The target is a DUF2384 domain-containing protein from Pseudomonadota.

Target sequence: MPAKPQIAPELIPADRHGLALEGFFRIMALWGIGNGDARRILGNPAERTFFQWKSGKGARVPDDTLRRIGYVAGIWKALQIVYSDAALADGWVLRPNRAFAGQTPLARMTAGDVTDLAAVRAYVDAARAPWS

Starting minibinder sequence: DDDDDDFFYKRFKRRGGKGSKEDWFLYLFMIYFDFQEFYFEHSKNAHSPKGRKKFKKKAKKYIKRLEDIIEKYDDEDLREYAEAIMEFIERAMQ

Folding the sequences together gives this model.
Amino acid sequence: MPAKPQIAPELIPADRHGLALEGFFRIMALWGIGNGDARRILGNPAERTFFQWKSGKGARVPDDTLRRIGYVAGIWKALQIVYSDAALADGWVLRPNRAFAGQTPLARMTAGDVTDLAAVRAYVDAARAPWS
Amino acid sequence: DDDDDDFFYKRFKRRGGKGSKEDWFLYLFMIYFDFQEFYFEHSKNAHSPKGRKKFKKKAKKYIKRLEDIIEKYDDEDLREYAEAIMEFIERAMQ
């Protein structure tokens, strides 16, 4: 049972899945993440499906995809809280990080499992806690 | 009232205060995501009349924020996205 908040798919009407996808792709653009890595983050949907989602046309997405988007949104939100400087927040996923064995957080986020996204989210959440 | 949400709102508003369309889209998405988390947590708890009133009060706060953005930025795509989010929130309040 996951201990961290995530989007509850049963609470999102199917005709509103596009709201989540639009936000996701805008975050990808903000972070400078290309289609290959974005597709990996979404769980490696078939390439046709991925581009259909990106286009916004009639997108109905699996619960796993909504869960992945929720983790990405949570990471993005936590970064806004942790960093006052937009450039530092937006570039974080691309910067090599000792907590990720010297690899980028993006490398962990693209490793393939939804728990990889959860791990990155948990790390950033710990950094936003009121401790100095 | 939930002052922590006000802190995040003020911080993000400052980032997008020059009217960047992309900054405002991301702020709309943040409102949508925050409301979904709020609704999910609320829906799992036992509800009293007092709890339901508090839920609606906070939900209306999100709607007010969305209305403020639409009023300030006369962009059809931004309005359409904000209105879809408002419809979701209004549905959740019934």

All structures and binding changes described here are computational predictions, not laboratory measurements.

## Candidate 1: Phe12Leu and Phe29Leu

Binder Phe12, in helix 1, grazes target Trp76, while Phe29, in helix 2, packs against target Gly23, Ile27, Ala73 and Trp76. With both changed to leucine, the candidate scores below the template (the best design so far, here the starting sequence). Leu12 has no lasting contact, and Leu29 no longer reaches target Ala73 or Trp76. The smaller side chains may underfill this hydrophobic surface.

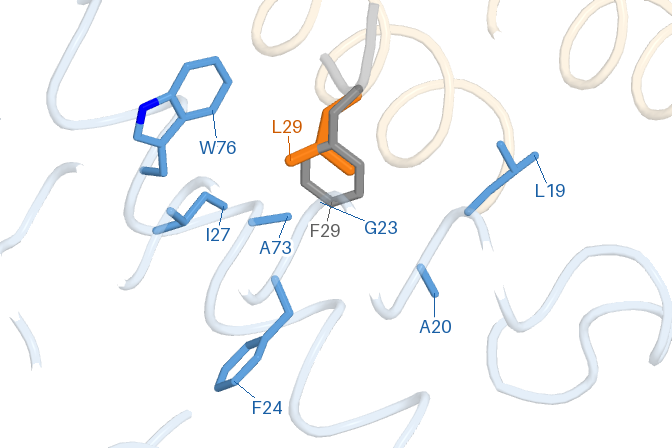
Phe29Leu near target Gly23, Ile27, Ala73 and Trp76, with the old side chain gray, the new one orange and target residues blue. In every panel, a dashed line is a polar contact in that particular model; the text counts only contacts that most of the models share.

## Candidate 2: Phe29Leu

Binder Phe29, which bridges the target helices bearing Ile27 and Trp76, now changes alone. The calculation disfavors it. Leu29 touches only target Gly23, and nearby binder Phe33 loses target Ile7, Gly74 and Lys77. This substitution is thus harmful by itself, probably because leucine cannot span the surface that the ring covers.

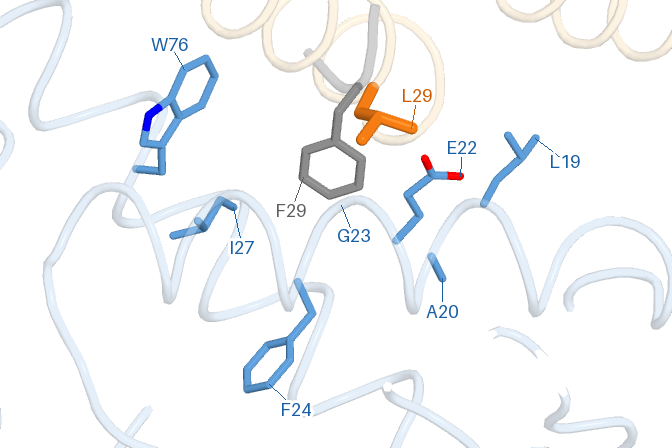
Phe29Leu beside target Gly23, Ile27 and Trp76.

## Candidate 3: Leu26Thr and Phe40Leu

In binder helix 2, Leu26 rests on target Arg26, Ile27, Leu30 and Trp76, and Phe40 on target Ala8 and Leu11. The modelled interface deteriorates. Thr26 retains only target Leu30 and Trp76, Leu40 loses its partners, and the binder shifts, breaking salt bridges to target Arg26 and Asp90. Reduced hydrophobic packing is a plausible cause, though neither substitution is isolated.

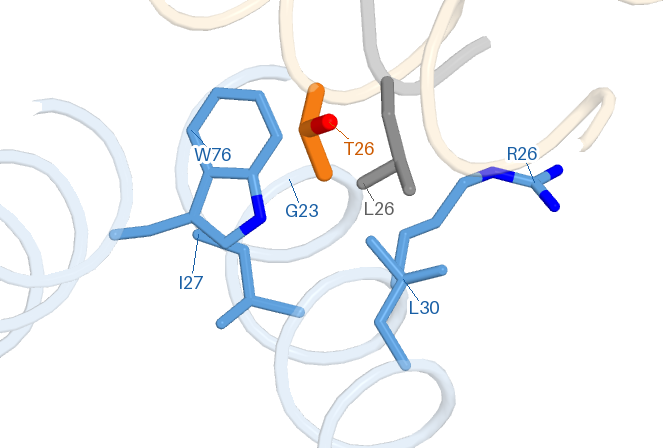
Leu26Thr among target Arg26, Ile27, Leu30 and Trp76.

## Candidate 4: Arg11Glu

Arg11, in binder helix 1, hydrogen-bonds to the backbone of target Gln80 and Tyr83 and lies against Gln80 and Ser84. Reversing its charge leaves the score about level, and the template stays. Glu11 makes no stable contact, and binder Arg15 loses its salt bridge to target Asp90. These polar contacts appear dispensable here, perhaps because water can readily replace them.

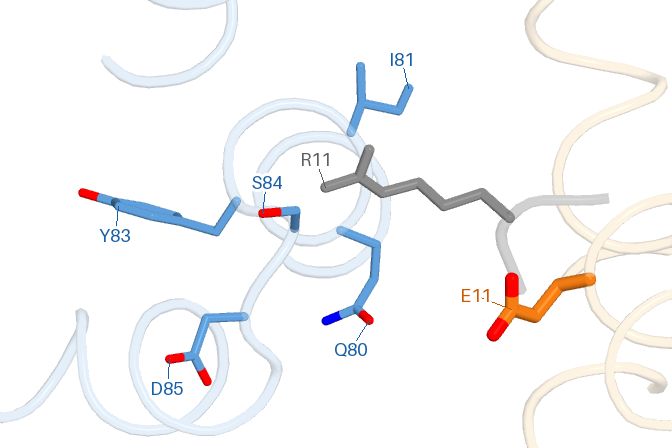
Arg11Glu near target Gln80, Tyr83 and Ser84.

## Candidate 5: Arg15Ser and Phe29Gln

Binder Arg15, in helix 1, hydrogen-bonds to target Gln80, touches Ala86 and pairs with Asp90. Binder Phe29 covers the patch around target Ile27 and Trp76. The candidate scores far below the template, and no reliable binding arrangement emerges. A polar amide on that nonpolar patch is a likely problem, consistent with the result for leucine, but Arg15Ser may also contribute.

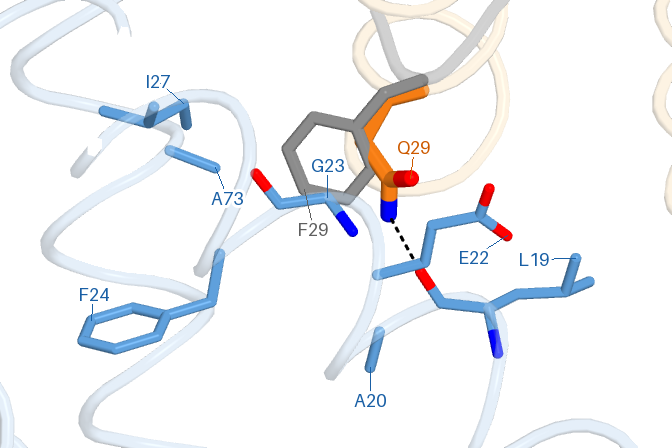
Phe29Gln near target Gly23, Ile27 and Ala73.

## Candidate 6: Ile31Val and Tyr81Asn

Binder Ile31, in helix 2, has no regular target partner. Tyr81, in helix 4, packs against target Leu19 and Glu22 and hydrogen-bonds to the Leu19 backbone. The calculation favors this pair, which becomes the template. Val31 stays off the interface, while Asn81 hydrogen-bonds to target Arg16. The binder shifts, bringing its Phe25 onto target Leu19 and Glu22 and its Asp5 to target Lys77. Removing the bulky tyrosine may permit a better fit, although the substitutions are not tested separately.

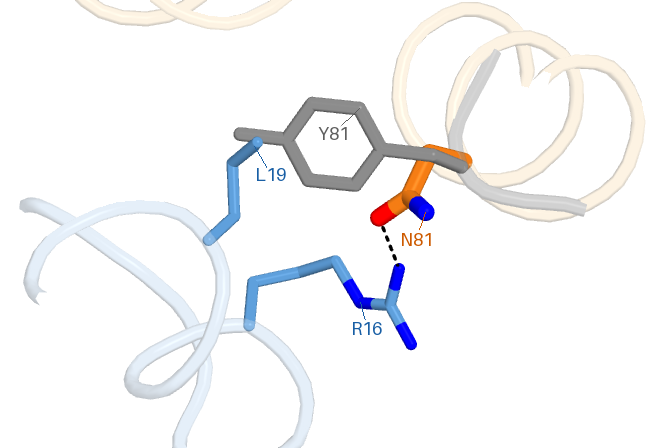
Tyr81Asn beside target Arg16 and Leu19, with the earlier binder superimposed on the new pose.

## Candidate 7: Met30Leu

Met30, in binder helix 2, sits against target Ala73, Trp76 and Lys77. The modelled interface neither improves nor deteriorates appreciably, so methionine remains. Leu30 keeps target Ala73 and Trp76 but not Lys77, suggesting that a similarly sized hydrophobic residue can do much the same job.

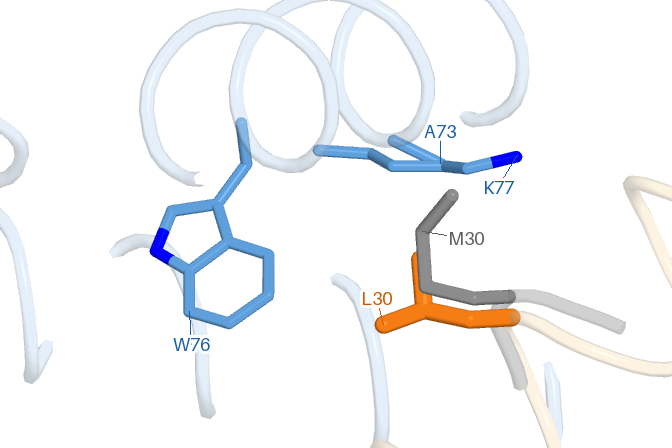
Met30Leu beside target Ala73, Trp76 and Lys77.

## Candidate 8: Phe7Leu and Gln36Ala

Binder Phe7, in helix 1, contacts target Ile81, and Gln36, in helix 2, contacts target Ile12. This combination is strongly disfavored by the calculation. The binder adopts a different pose, with Leu7 just brushing target Gln80 and Ile81 and Ala36 out of contact. Either truncation could have removed an anchor.

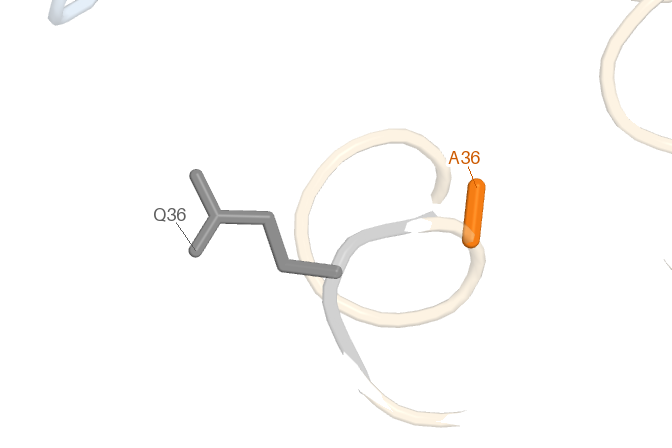
Gln36Ala, with the earlier binder superimposed on the new pose and no target residue close enough to draw.

## Candidate 9: Phe7Leu

Only binder Phe7, the ring against target Ile81, is replaced. The modelled interface improves, and Leu7 is carried forward. It hardly touches target Ile81, but binder Asp4 now packs there, and binder Leu28 and Phe33 gain target Leu19 and Gly74, respectively. Less bulk may let the helices settle differently. The result also points to Gln36Ala as the source of candidate 8's decline.

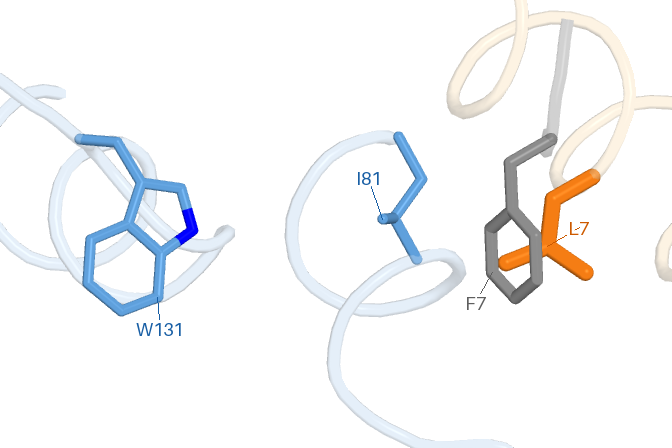
Phe7Leu near target Ile81 and Trp131.

## Candidate 10: Phe25Leu and Phe40Tyr

In binder helix 2, Phe25 lies on target Leu19, and Phe40 on Pro5 in a target loop. The candidate scores above the template and replaces it. Leu25 contacts target Leu19 and Glu22, Tyr40 stays on Pro5, and binder Tyr32 gains target Arg16. A closer fit around Leu19 could explain the gain, but the credit cannot be assigned to one substitution.

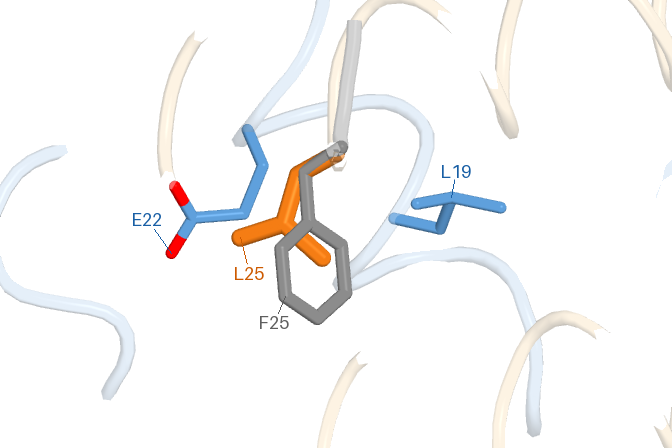
Phe25Leu beside target Leu19 and Glu22.

## Candidate 11: Arg11Lys and Ala46Leu

Binder Arg11 now hydrogen-bonds to the backbone of target Gln80 and Ile81 and touches Ser84. Ala46, in helix 2, has no steady partner. The calculation disfavors the pair. Lys11 keeps only the bond to target Gln80, and Leu46 adds no contact. Lysine lacks arginine's broad hydrogen-bonding group, but since the starting design tolerated glutamate here, that explanation would hold only in the newer setting.

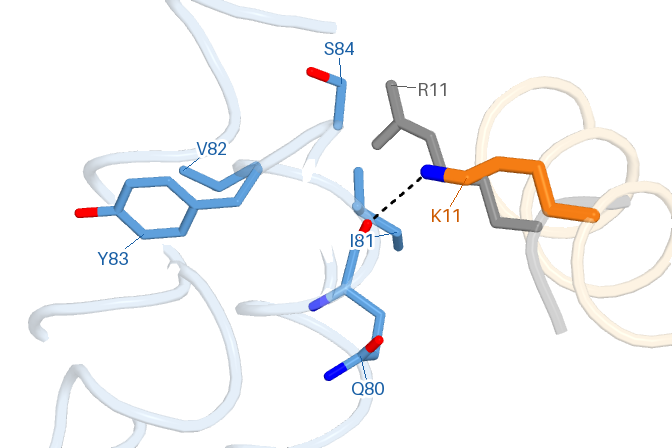
Arg11Lys near target Gln80, Ile81 and Ser84.

## Candidate 12: Tyr40Asn and Phe88Ile

Binder Tyr40 rests on target Pro5, while Phe88, in helix 4, no longer has a consistent contact. The candidate scores about the same as the template and is not kept. Asn40 leaves target Pro5, whereas Ile88 packs against target Pro9 and Pro13. The changes may offset each other, or both may matter little.

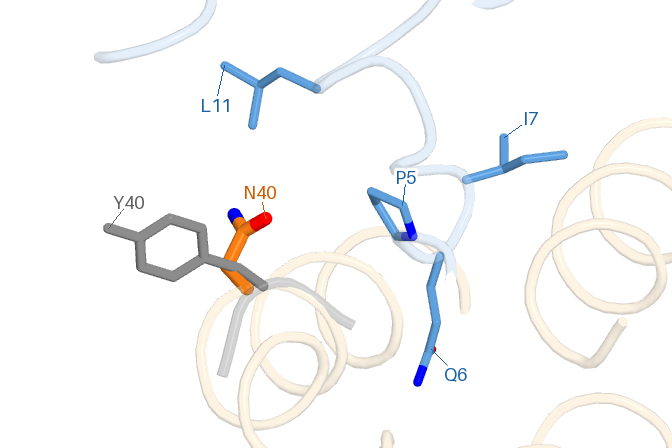
Tyr40Asn near target Pro5, Gln6, Ile7 and Leu11.

## Candidate 13: Phe8Tyr

Phe8, in binder helix 1, nestles among target Trp76, Lys77, Gln80 and Ile81. Adding a hydroxyl makes no clear difference to the calculation, and phenylalanine stays. Tyr8 preserves the packing and hydrogen-bonds to target Trp76. The new bond may merely repay the cost of removing water from the hydroxyl.

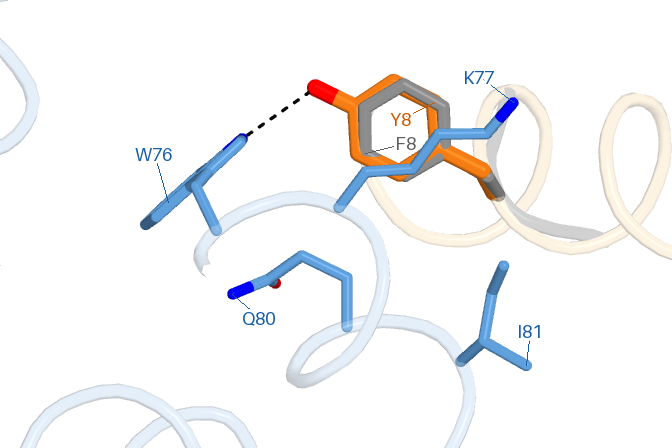
Phe8Tyr among target Trp76, Lys77, Gln80 and Ile81.

## Candidate 14: Gln36Ala and Arg91Glu

Binder Gln36 now packs against target Leu11 and Ile12 and hydrogen-bonds to the Leu11 backbone. Arg91, in helix 4, makes no persistent contact. The modelled interface deteriorates sharply. The binder takes a different pose, with Ala36 detached and Glu91 against target Pro2. As in candidate 8, alanine is probably too short to hold the region around target Ile12, although the charge reversal may also matter.

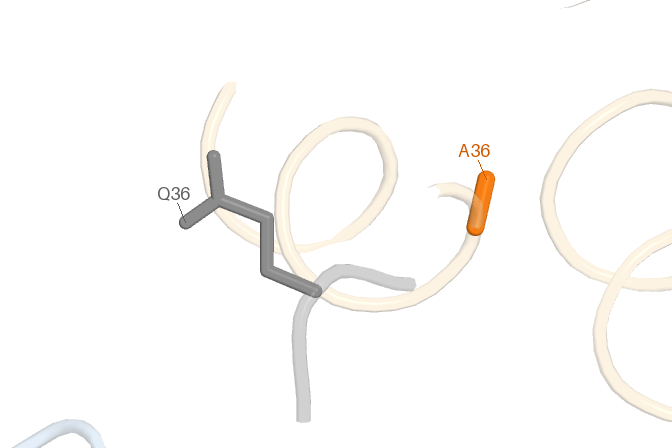
Gln36Ala, with the previous binder overlaid on the new pose and no target residue near enough to show.

## Candidate 15: Tyr40Asn

Binder Tyr40, the partner of target Pro5, is changed alone. The score is essentially unchanged, as is the template. Asn40 only skims target Ala8 and Glu10, so the ring appears unnecessary. This indirectly suggests that Phe25Leu supplied most of candidate 10's gain.

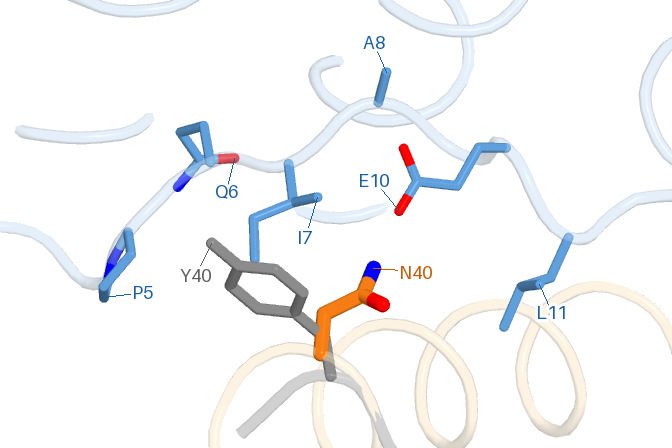
Tyr40Asn near target Pro5, Ala8, Glu10 and Leu11.

## Candidate 16: Gln36Ala and Lys72Val

Binder Gln36 engages target Leu11 and Ile12, whereas Lys72, in helix 3, has no stable target contact. The result scores below the template. Neither new residue holds the target, and the pose again differs. Gln36Ala is never tested alone, but the same pattern with different partner substitutions suggests that glutamine helps position the binder.

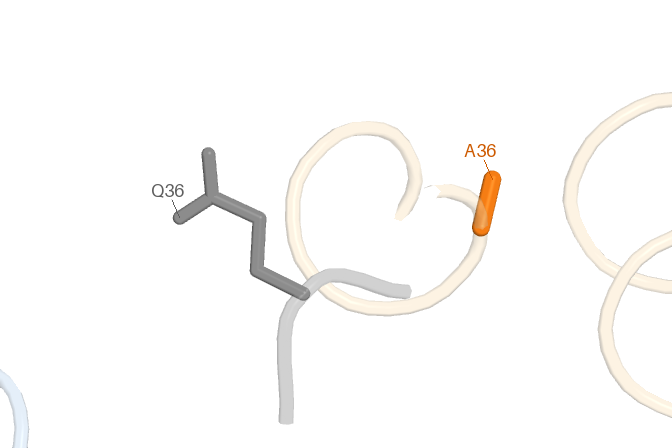
Gln36Ala, with the earlier binder aligned to the new pose and no target residue within drawing range.

## Candidate 17: Arg11Lys and Met30Leu

Binder Arg11 bonds to the backbone of target Gln80 and Ile81 and touches Ser84, while binder Met30 contacts target Ala73, Trp76 and Lys77. Together the substitutions are disfavored. Lys11 retains only target Gln80, and Leu30 loses target Lys77. Met30Leu was neutral in an earlier template, so Arg11Lys, shared with candidate 11, is the likelier cause. The contacts do not explain why glutamate was tolerated earlier.

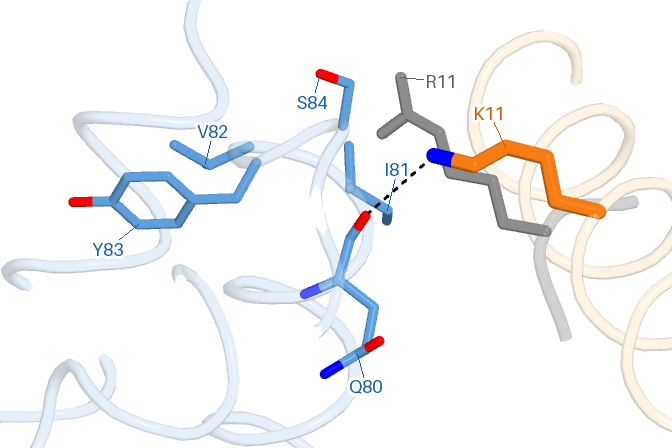
Arg11Lys beside target Gln80, Ile81 and Ser84.

## Final design and target preferences

The best design is candidate 10, which carries Phe7Leu, Phe25Leu, Ile31Val, Phe40Tyr and Tyr81Asn. It scores far above the starting design, and its interface is predicted with confidence.

Final sequence: DDDDDDLFYKRFKRRGGKGSKEDWLLYLFMVYFDFQEFYYEHSKNAHSPKGRKKFKKKAKKYIKRLEDIIEKYDDEDLRENAEAIMEFIERAMQ

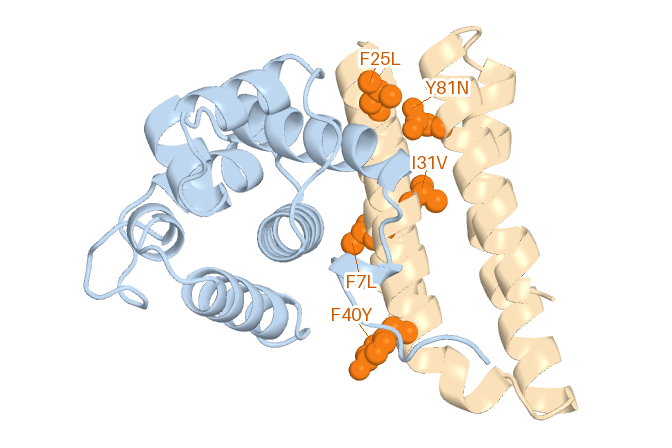
The final complex, with the target pale blue, the binder pale orange and side chains that differ from the start as orange spheres.

The predictions favor a hydrophobic face on binder helix 2, with Leu26, Phe29, Met30 and Phe33 covering the surface around target Gly23, Ile27, Ala73 and Trp76. The clearest preference is for the ring at position 29. Beside this core, binder position 8 accepts phenylalanine or tyrosine against target Trp76 and Ile81. Less bulk is favored at binder position 7 and, on the evidence of paired substitutions, at positions 25 and 81 near target Leu19.

Around the rim, the predictions favor keeping binder Gln36 against target Leu11 and Ile12 and, less certainly, Arg11 at the backbone of target Gln80 and Ile81. Binder Asp4, Asp23, Asp34 and Glu37 complement target Arg128, Arg26, Lys77 and Arg121, respectively, though these acidic residues are untested. Binder position 40 tolerates a small polar residue. The substitutions to avoid are smaller or polar residues at binder position 29, alanine at 36, and probably lysine at 11.